The target, an HTH cro/C1-type domain-containing protein: MTEKDDVRLIEPSHPGGFVKQEILAPHGLSVTEAADVLGVTRPALSALLNERAHLSPDMALRLEMAFGVSMETLMRMQNDYDISLARKRASRIRVRPYQGKPVDPLDPIARTGR

The starting binder, a nanobody: EVQVVESGGGLVQPGGSLRLSCAASGFSFEDDLISVGWYRQAPGNQHERVAIIVYSGIAVYPDSVKGRFTISRDNAKNTGYLQMNSLKSEDTAVYYCAAIRILIPGGTYWGQGTQVTVSS

Computed backbone of the complex, before any changes:
Amino acid sequence: MTEKDDVRLIEPSHPGGFVKQEILAPHGLSVTEAADVLGVTRPALSALLNERAHLSPDMALRLEMAFGVSMETLMRMQNDYDISLARKRASRIRVRPYQGKPVDPLDPIARTGR
Amino acid sequence: EVQVVESGGGLVQPGGSLRLSCAASGFSFEDDLISVGWYRQAPGNQHERVAIIVYSGIAVYPDSVKGRFTISRDNAKNTGYLQMNSLKSEDTAVYYCAAIRILIPGGTYWGQGTQVTVSS
Repeated sequence: MTEKDDVRLIEPSHPGGFVKQEILAPHGLSVTEAADVLGVTRPALSALLNERAHLSPDMALRLEMAFGVSMETLMRMQNDYDISLARKRASRIRVRPYQGKPVDPLDPIARTGR
Repeated sequence: EVQVVESGGGLVQPGGSLRLSCAASGFSFEDDLISVGWYRQAPGNQHERVAIIVYSGIAVYPDSVKGRFTISRDNAKNTGYLQMNSLKSEDTAVYYCAAIRILIPGGTYWGQGTQVTVSS
């Protein structure tokens, strides 16, 4: 039942799936037709829709211009997805906490190095 | 309540023309992000998209109707249109309008359909 337990977790989705399912599918557009509407190449759009490429700011702007969906919302989806993936890698990253202290602008000794 | 109502269907001879209308209520084309699509279904066939006009005003047509059908919209009247010219017997179908409220999950609203019959 481990796969069923994994499905219970809410994870940020890659924005490519949202674009495919929620923007393009209701319009009944093929990948080729959607690429023409967006003014991009079919391979570039296909890579996004198959979640093989990040949603770029340029693509997010094109989606907003054509369909009116906020580029901020779309870029936030990408950011949330990227954060989720990065956190899954945390155990494999070897970085120790920095032990120096930030300079306190109000502390006369810290400002002067004394 | 959201409603979409098609009108303008009928019987026409091959080579004739019809103009379909798609009147929407319960939301505003001016206040919402709206795309309008026209679909058709003949008996025994799956739905076929014959035109769609996206929010930006870009229109897309399949090859089967390109050059003969023109989709348009009047946002002030909350109405989409499909001008069908040079009609052929294979255009005979029930035609459905879809209004797509892009920002609303599940926000695709279909009309009841209007019959178009092209008979020689």

The site comprised two largely helical stretches of the target, one including Pro26, His27, Glu33 and Val37, the other running through Ala66 and Phe67 into a loop at Gly68 and Val69. All three of the nanobody's binding loops (CDRs) touched it, and framework Arg49 formed a salt bridge with target Glu33. Numbering is sequential along each chain and follows no antibody scheme. All structures and binding changes were computed, and none was measured in the lab.

## Ser56 to Tyr

Binder Ser56, in CDR2, rested against target Ala66, their backbones hydrogen-bonded. With tyrosine there, predicted affinity was far lower than that of the starting design. No reliable pose emerged; a rigid ring may not fit where the backbones approach so closely.

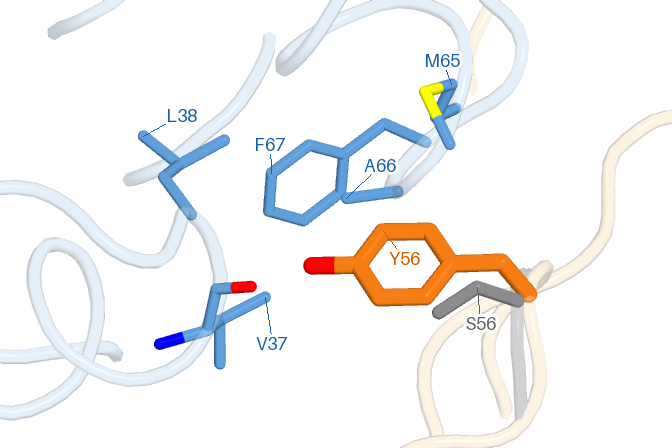
Ser56 to Tyr, overlaid on the earlier pose near target Met65, Ala66 and Phe67, with the old side chain gray, the new one orange and target residues blue. In every panel, a dashed line is a polar contact in that particular model; the description keeps to bonds found in a majority of the models.

## Ile52 to Gln

Ile52 of CDR2 lay against target His27. When glutamine was assessed, the binder was predicted to fall far short of the starting design. Its placement was uncertain, but the histidine ring probably needs a nonpolar neighbor here.

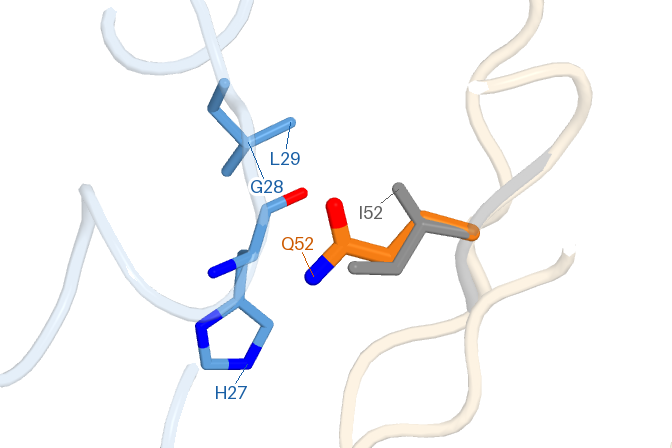
Ile52 to Gln, overlaid on the earlier pose near target His27, Gly28 and Leu29.

## Glu30 to Ser

Glu30 of CDR1 had no lasting contact with the target. The serine variant stood above the starting design in predicted binding and became the best design so far. Serine made no steady contact either, so the contacts did not explain the gain.

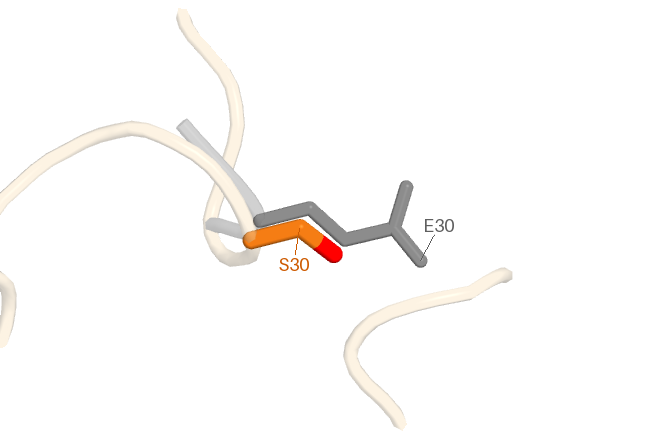
Glu30 to Ser, with no target residue near enough to draw.

## Val54 to Trp

Val54 of CDR2 touched target Phe67. The tryptophan variant's modelled binding fell far below that of the best design so far. No dependable pose was found, plausibly because the large indole could not fit a space occupied by valine.

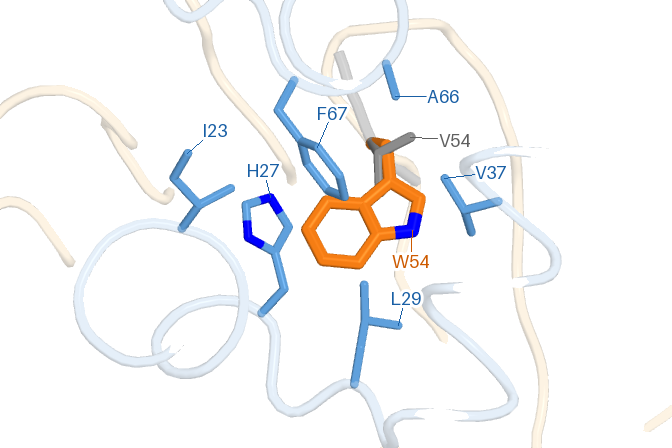
Val54 to Trp, overlaid on the earlier pose near target His27, Val37 and Phe67.

## Ile100 to Gln

Ile100 of CDR3 leaned on target Pro26. Glutamine, it seemed, left predicted affinity much lower. The complex was poorly defined, and an amide is probably a poor substitute for hydrocarbon against the proline ring.

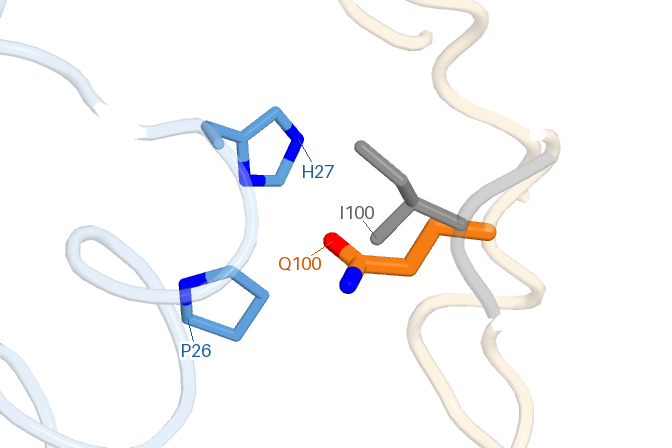
Ile100 to Gln, overlaid on the earlier pose near target Pro26 and His27.

## Val60 to Ala

Val60 of CDR2 met target Leu29 and Glu33. The alanine variant's computed affinity was far lower than that of the best design so far. Its pose was unreliable; a lone methyl group may be too short to reach this surface.

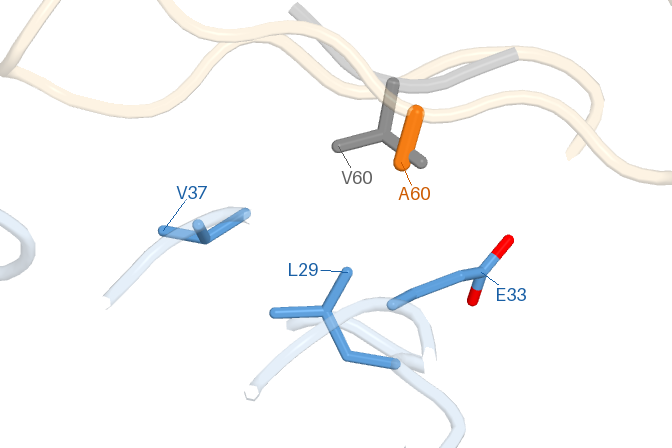
Val60 to Ala beside target Leu29, Glu33 and Val37.

## Val54 to Thr

Binder Val54, against target Phe67, was exchanged for the similarly shaped threonine. On assessment, the variant was predicted to trail the best design so far by a wide margin. It could not be placed with confidence. Since threonine merely trades a methyl for a hydroxyl, the likely cost was burying a polar group.

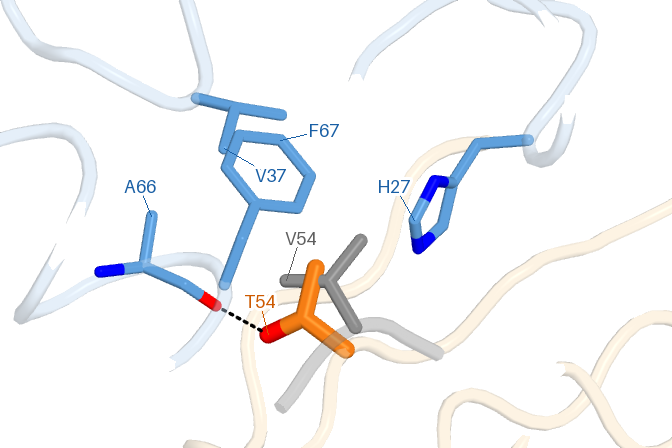
Val54 to Thr beside target His27, Val37, Ala66 and Phe67.

## Ser35 to Phe

Ser35 of CDR1 touched target His27 and hydrogen-bonded to it. In predicted binding, the phenylalanine variant stood far below the best design so far. No trustworthy pose resulted. Phenylalanine lacks the hydroxyl for that bond and may also have crowded the histidine.

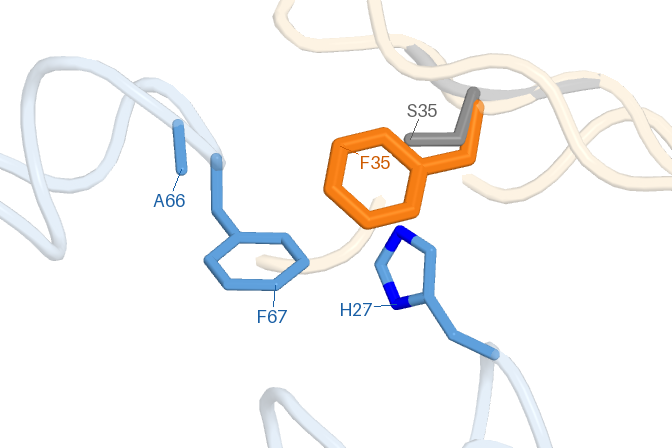
Ser35 to Phe, overlaid on the earlier pose near target His27, Ala66 and Phe67.

## Leu33 to Lys

Leu33 of CDR1 lay on target Gly68. The lysine variant's modelled binding surpassed that of the best design so far, and the mutation was carried forward with Ser30. Lys33 kept the contact, while binder Ile102 gained one with target Pro26. Lysine's long chain may cover the glycine while leaving its charge in water.

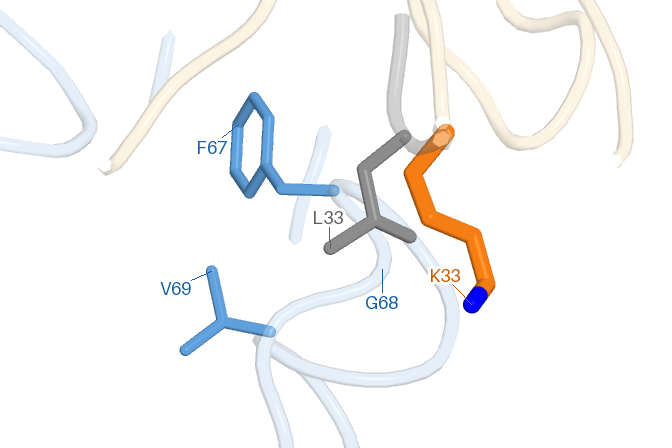
Leu33 to Lys beside target Phe67, Gly68 and Val69.

## Ile100 to Lys

Binder Ile100 now touched both Pro26 and His27 of the target. Lysine appeared to leave expected affinity far lower. It retained both contacts and hydrogen-bonded to the proline's backbone, but binder Ile102 traded target Ile23 and Pro26 for His27. The new bond probably could not offset a partly buried charge and disturbed packing.

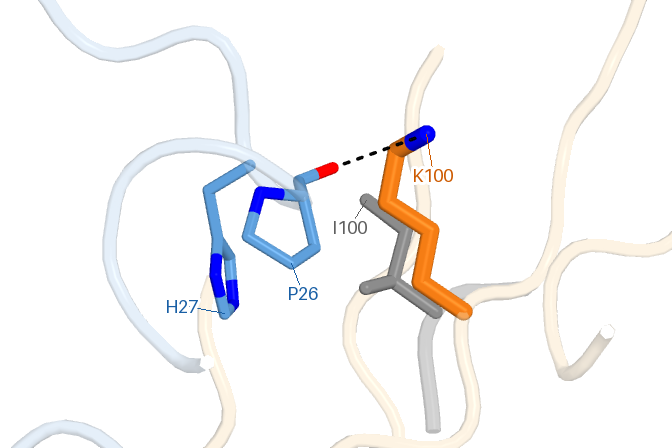
Ile100 to Lys beside target Pro26 and His27.

## Val60 to Leu

At this stage binder Val60 contacted only target Glu33. The leucine variant's predicted affinity was about that of the best design so far, and valine stayed. Leucine also reached target Val37, and binder Arg49 gained a hydrogen bond to the backbone of target His27. Bulk beyond valine apparently fitted but added little.

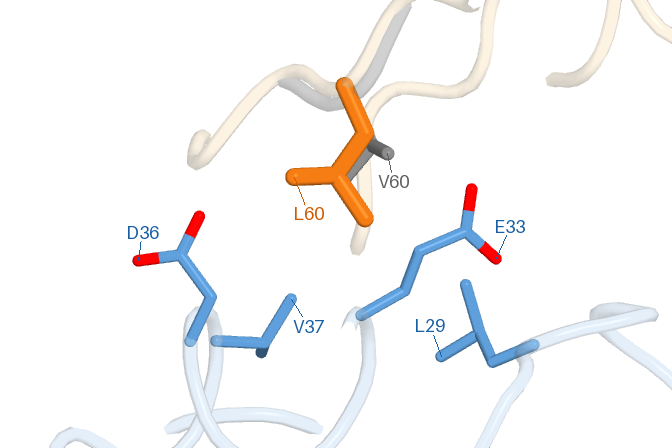
Val60 to Leu beside target Leu29, Glu33 and Val37.

## Ile102 to Val

Ile102 of CDR3 sat among target Ile23, Pro26 and Val69. Assessed with valine, the binder was predicted to perform like the best design so far, which was retained. Of the three contacts, only that with Pro26 disappeared, suggesting that it was dispensable at this position.

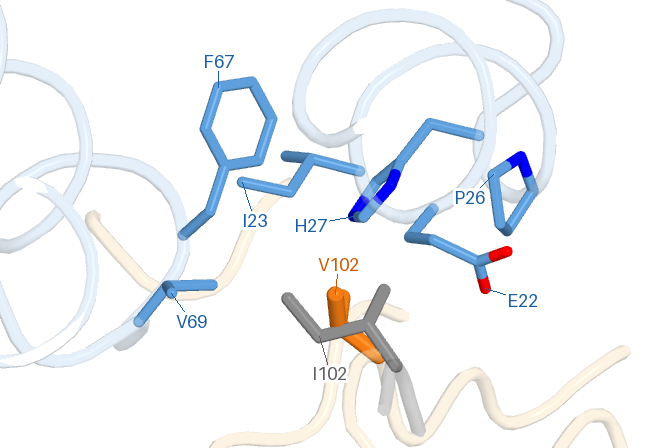
Ile102 to Val beside target Ile23, Pro26 and Val69.

## Ile102 to Tyr

The same isoleucine, among target Ile23, Pro26 and Val69, was changed to tyrosine. The variant's computed standing was far below the best design so far. The ring gave up Pro26 but reached target Glu22, His27 and Phe67, hydrogen-bonding to the histidine, while binder Ser35 lost both its bond and its contact there. Tyrosine may have displaced a more valuable interaction than any it supplied.

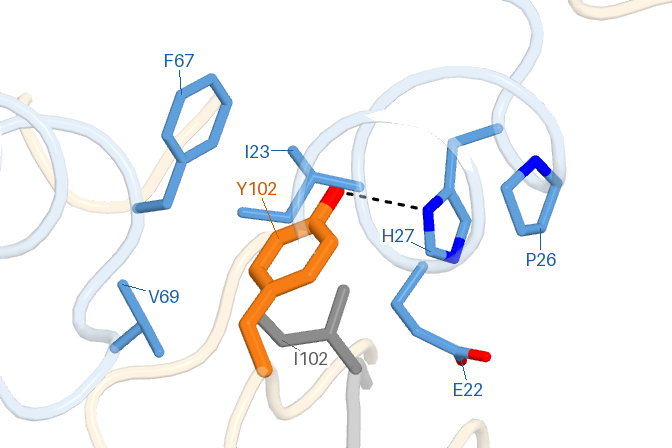
Ile102 to Tyr beside target Glu22, Ile23, His27 and Phe67.

## Lys33 to Asn

Binder Lys33 rested on target Gly68. The asparagine variant's predicted binding fell short of the best design so far. Asparagine kept the contact and added a hydrogen bond to the glycine's backbone, which perhaps did not repay the cost of stripping water from the short amide.

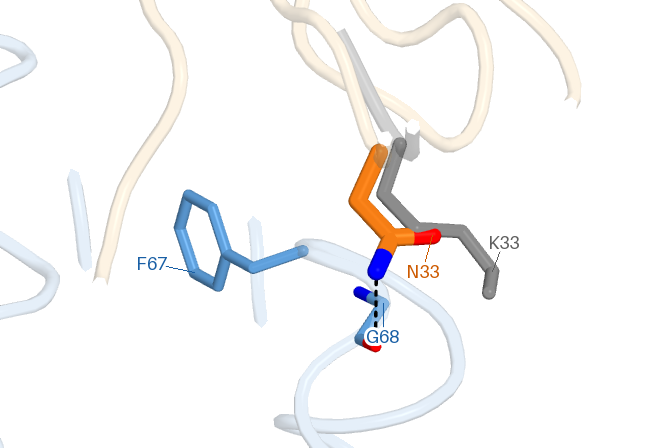
Lys33 to Asn beside target Phe67 and Gly68.

## Ser56 to Arg

Binder Ser56 still touched target Ala66 and shared a backbone hydrogen bond with it. Arginine seemed to leave modelled affinity about where it was, and was not kept. The bond survived and the side chain lay on target Met65, although binder Tyr55 lost contact with target Ala66. Unlike tyrosine, flexible arginine could presumably bend out of the way.

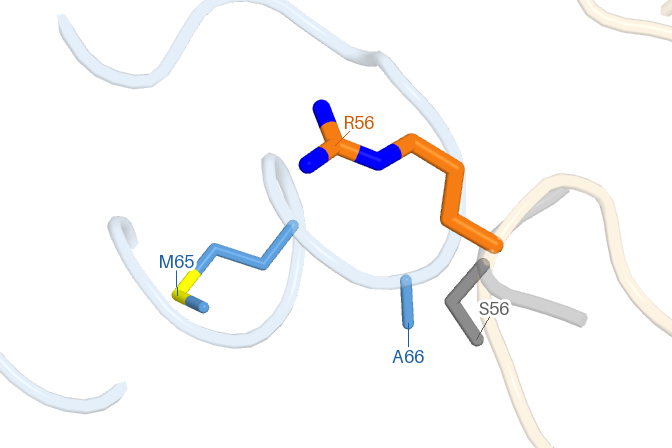
Ser56 to Arg beside target Met65 and Ala66.

## Ile100 to Glu

Binder Ile100, covering target Pro26 and His27, was replaced by glutamate. Compared with the best design so far, predicted affinity was far lower. No convincing pose was obtained. With an amide and both charges faring badly, this position most likely required nonpolar packing.

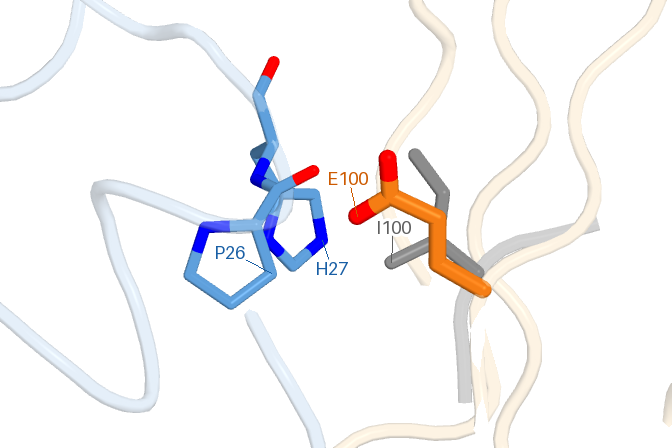
Ile100 to Glu, overlaid on the earlier pose near target Pro26 and His27.

## Ser56 to Gly

Glycine removed the side chain of binder Ser56, the residue packed against and backbone-bonded to target Ala66. Once assessed, the variant was predicted to outperform the best design so far, and replaced it. The backbone bond persisted, and binder Val54 gained contacts with target Val37 and Ala66. Glycine's conformational freedom may have let CDR2 settle closer.

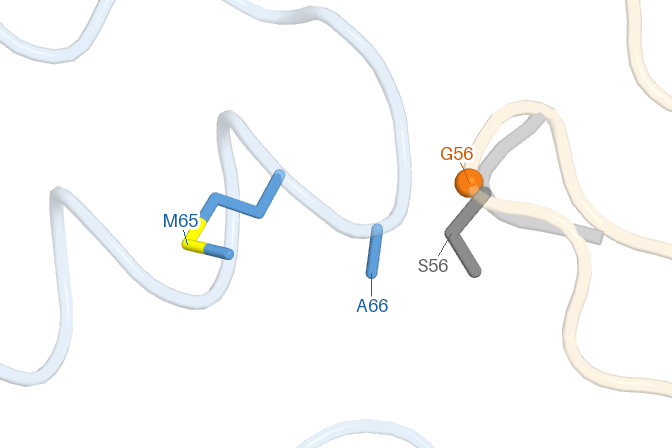
Ser56 to Gly beside target Met65 and Ala66.

## Leu103 to Tyr

Leu103 of CDR3 bridged target Phe18 and Val69. The tyrosine variant ranked below the best design so far in predicted binding. Tyrosine held no steady contact, and binder Val54 lost touch with target Val37. The longer, flat side chain probably fitted this nonpolar patch less well.

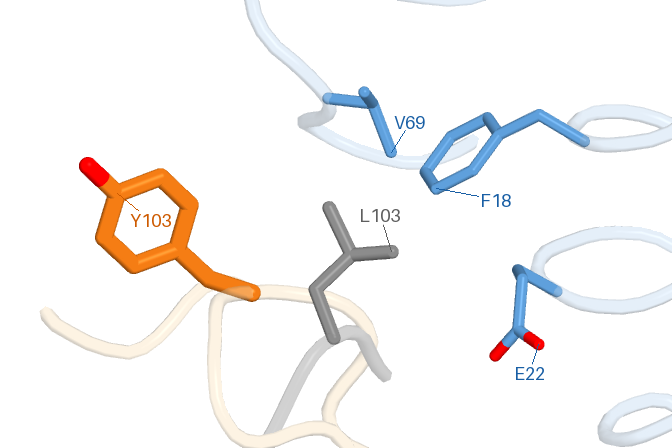
Leu103 to Tyr beside target Phe18, Glu22 and Val69.

## What the predictions favored

The best design overall combined Glu30 to Ser, Leu33 to Lys and Ser56 to Gly, and was predicted to bind far better than the start, with a confidently modelled interface.

Its sequence: EVQVVESGGGLVQPGGSLRLSCAASGFSFSDDKISVGWYRQAPGNQHERVAIIVYGGIAVYPDSVKGRFTISRDNAKNTGYLQMNSLKSEDTAVYYCAAIRILIPGGTYWGQGTQVTVSS

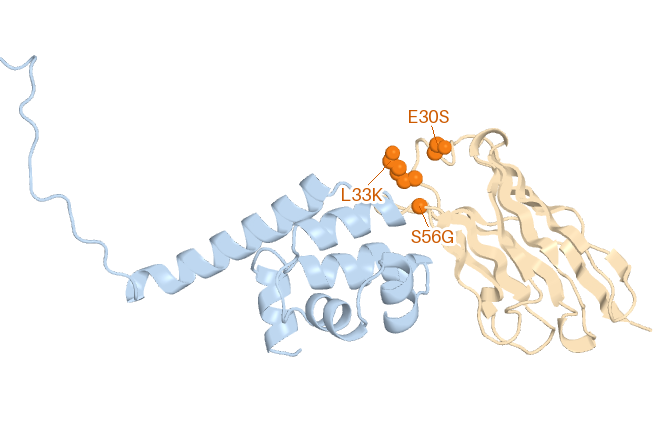
The whole final complex, with the target pale blue, the binder pale orange and the side chains that differ from the start as orange spheres.

The predictions favored a binder that met this target with branched aliphatic side chains: Ile52 and Ile100 at target His27 and its neighbor Pro26, Val54 against target Phe67, and Leu103 across target Phe18 and Val69. Binder position 60 accepted valine or leucine, and position 102 isoleucine or valine. Amid this packing, target His27 was best served by the small hydrogen-bonding Ser35. Glycine was preferred at binder position 56, where the backbones paired, and lysine at position 33. Binder Arg49, Tyr55 and Ile58 also lined the interface but were never varied.

The predictions disfavored polar or charged side chains at binder positions 52, 54 and 100, aromatic rings at 35, 54, 56, 102 and 103, and shortening position 60 to alanine. They generally favored preserving a close nonpolar fit over adding hydrogen bonds at its expense.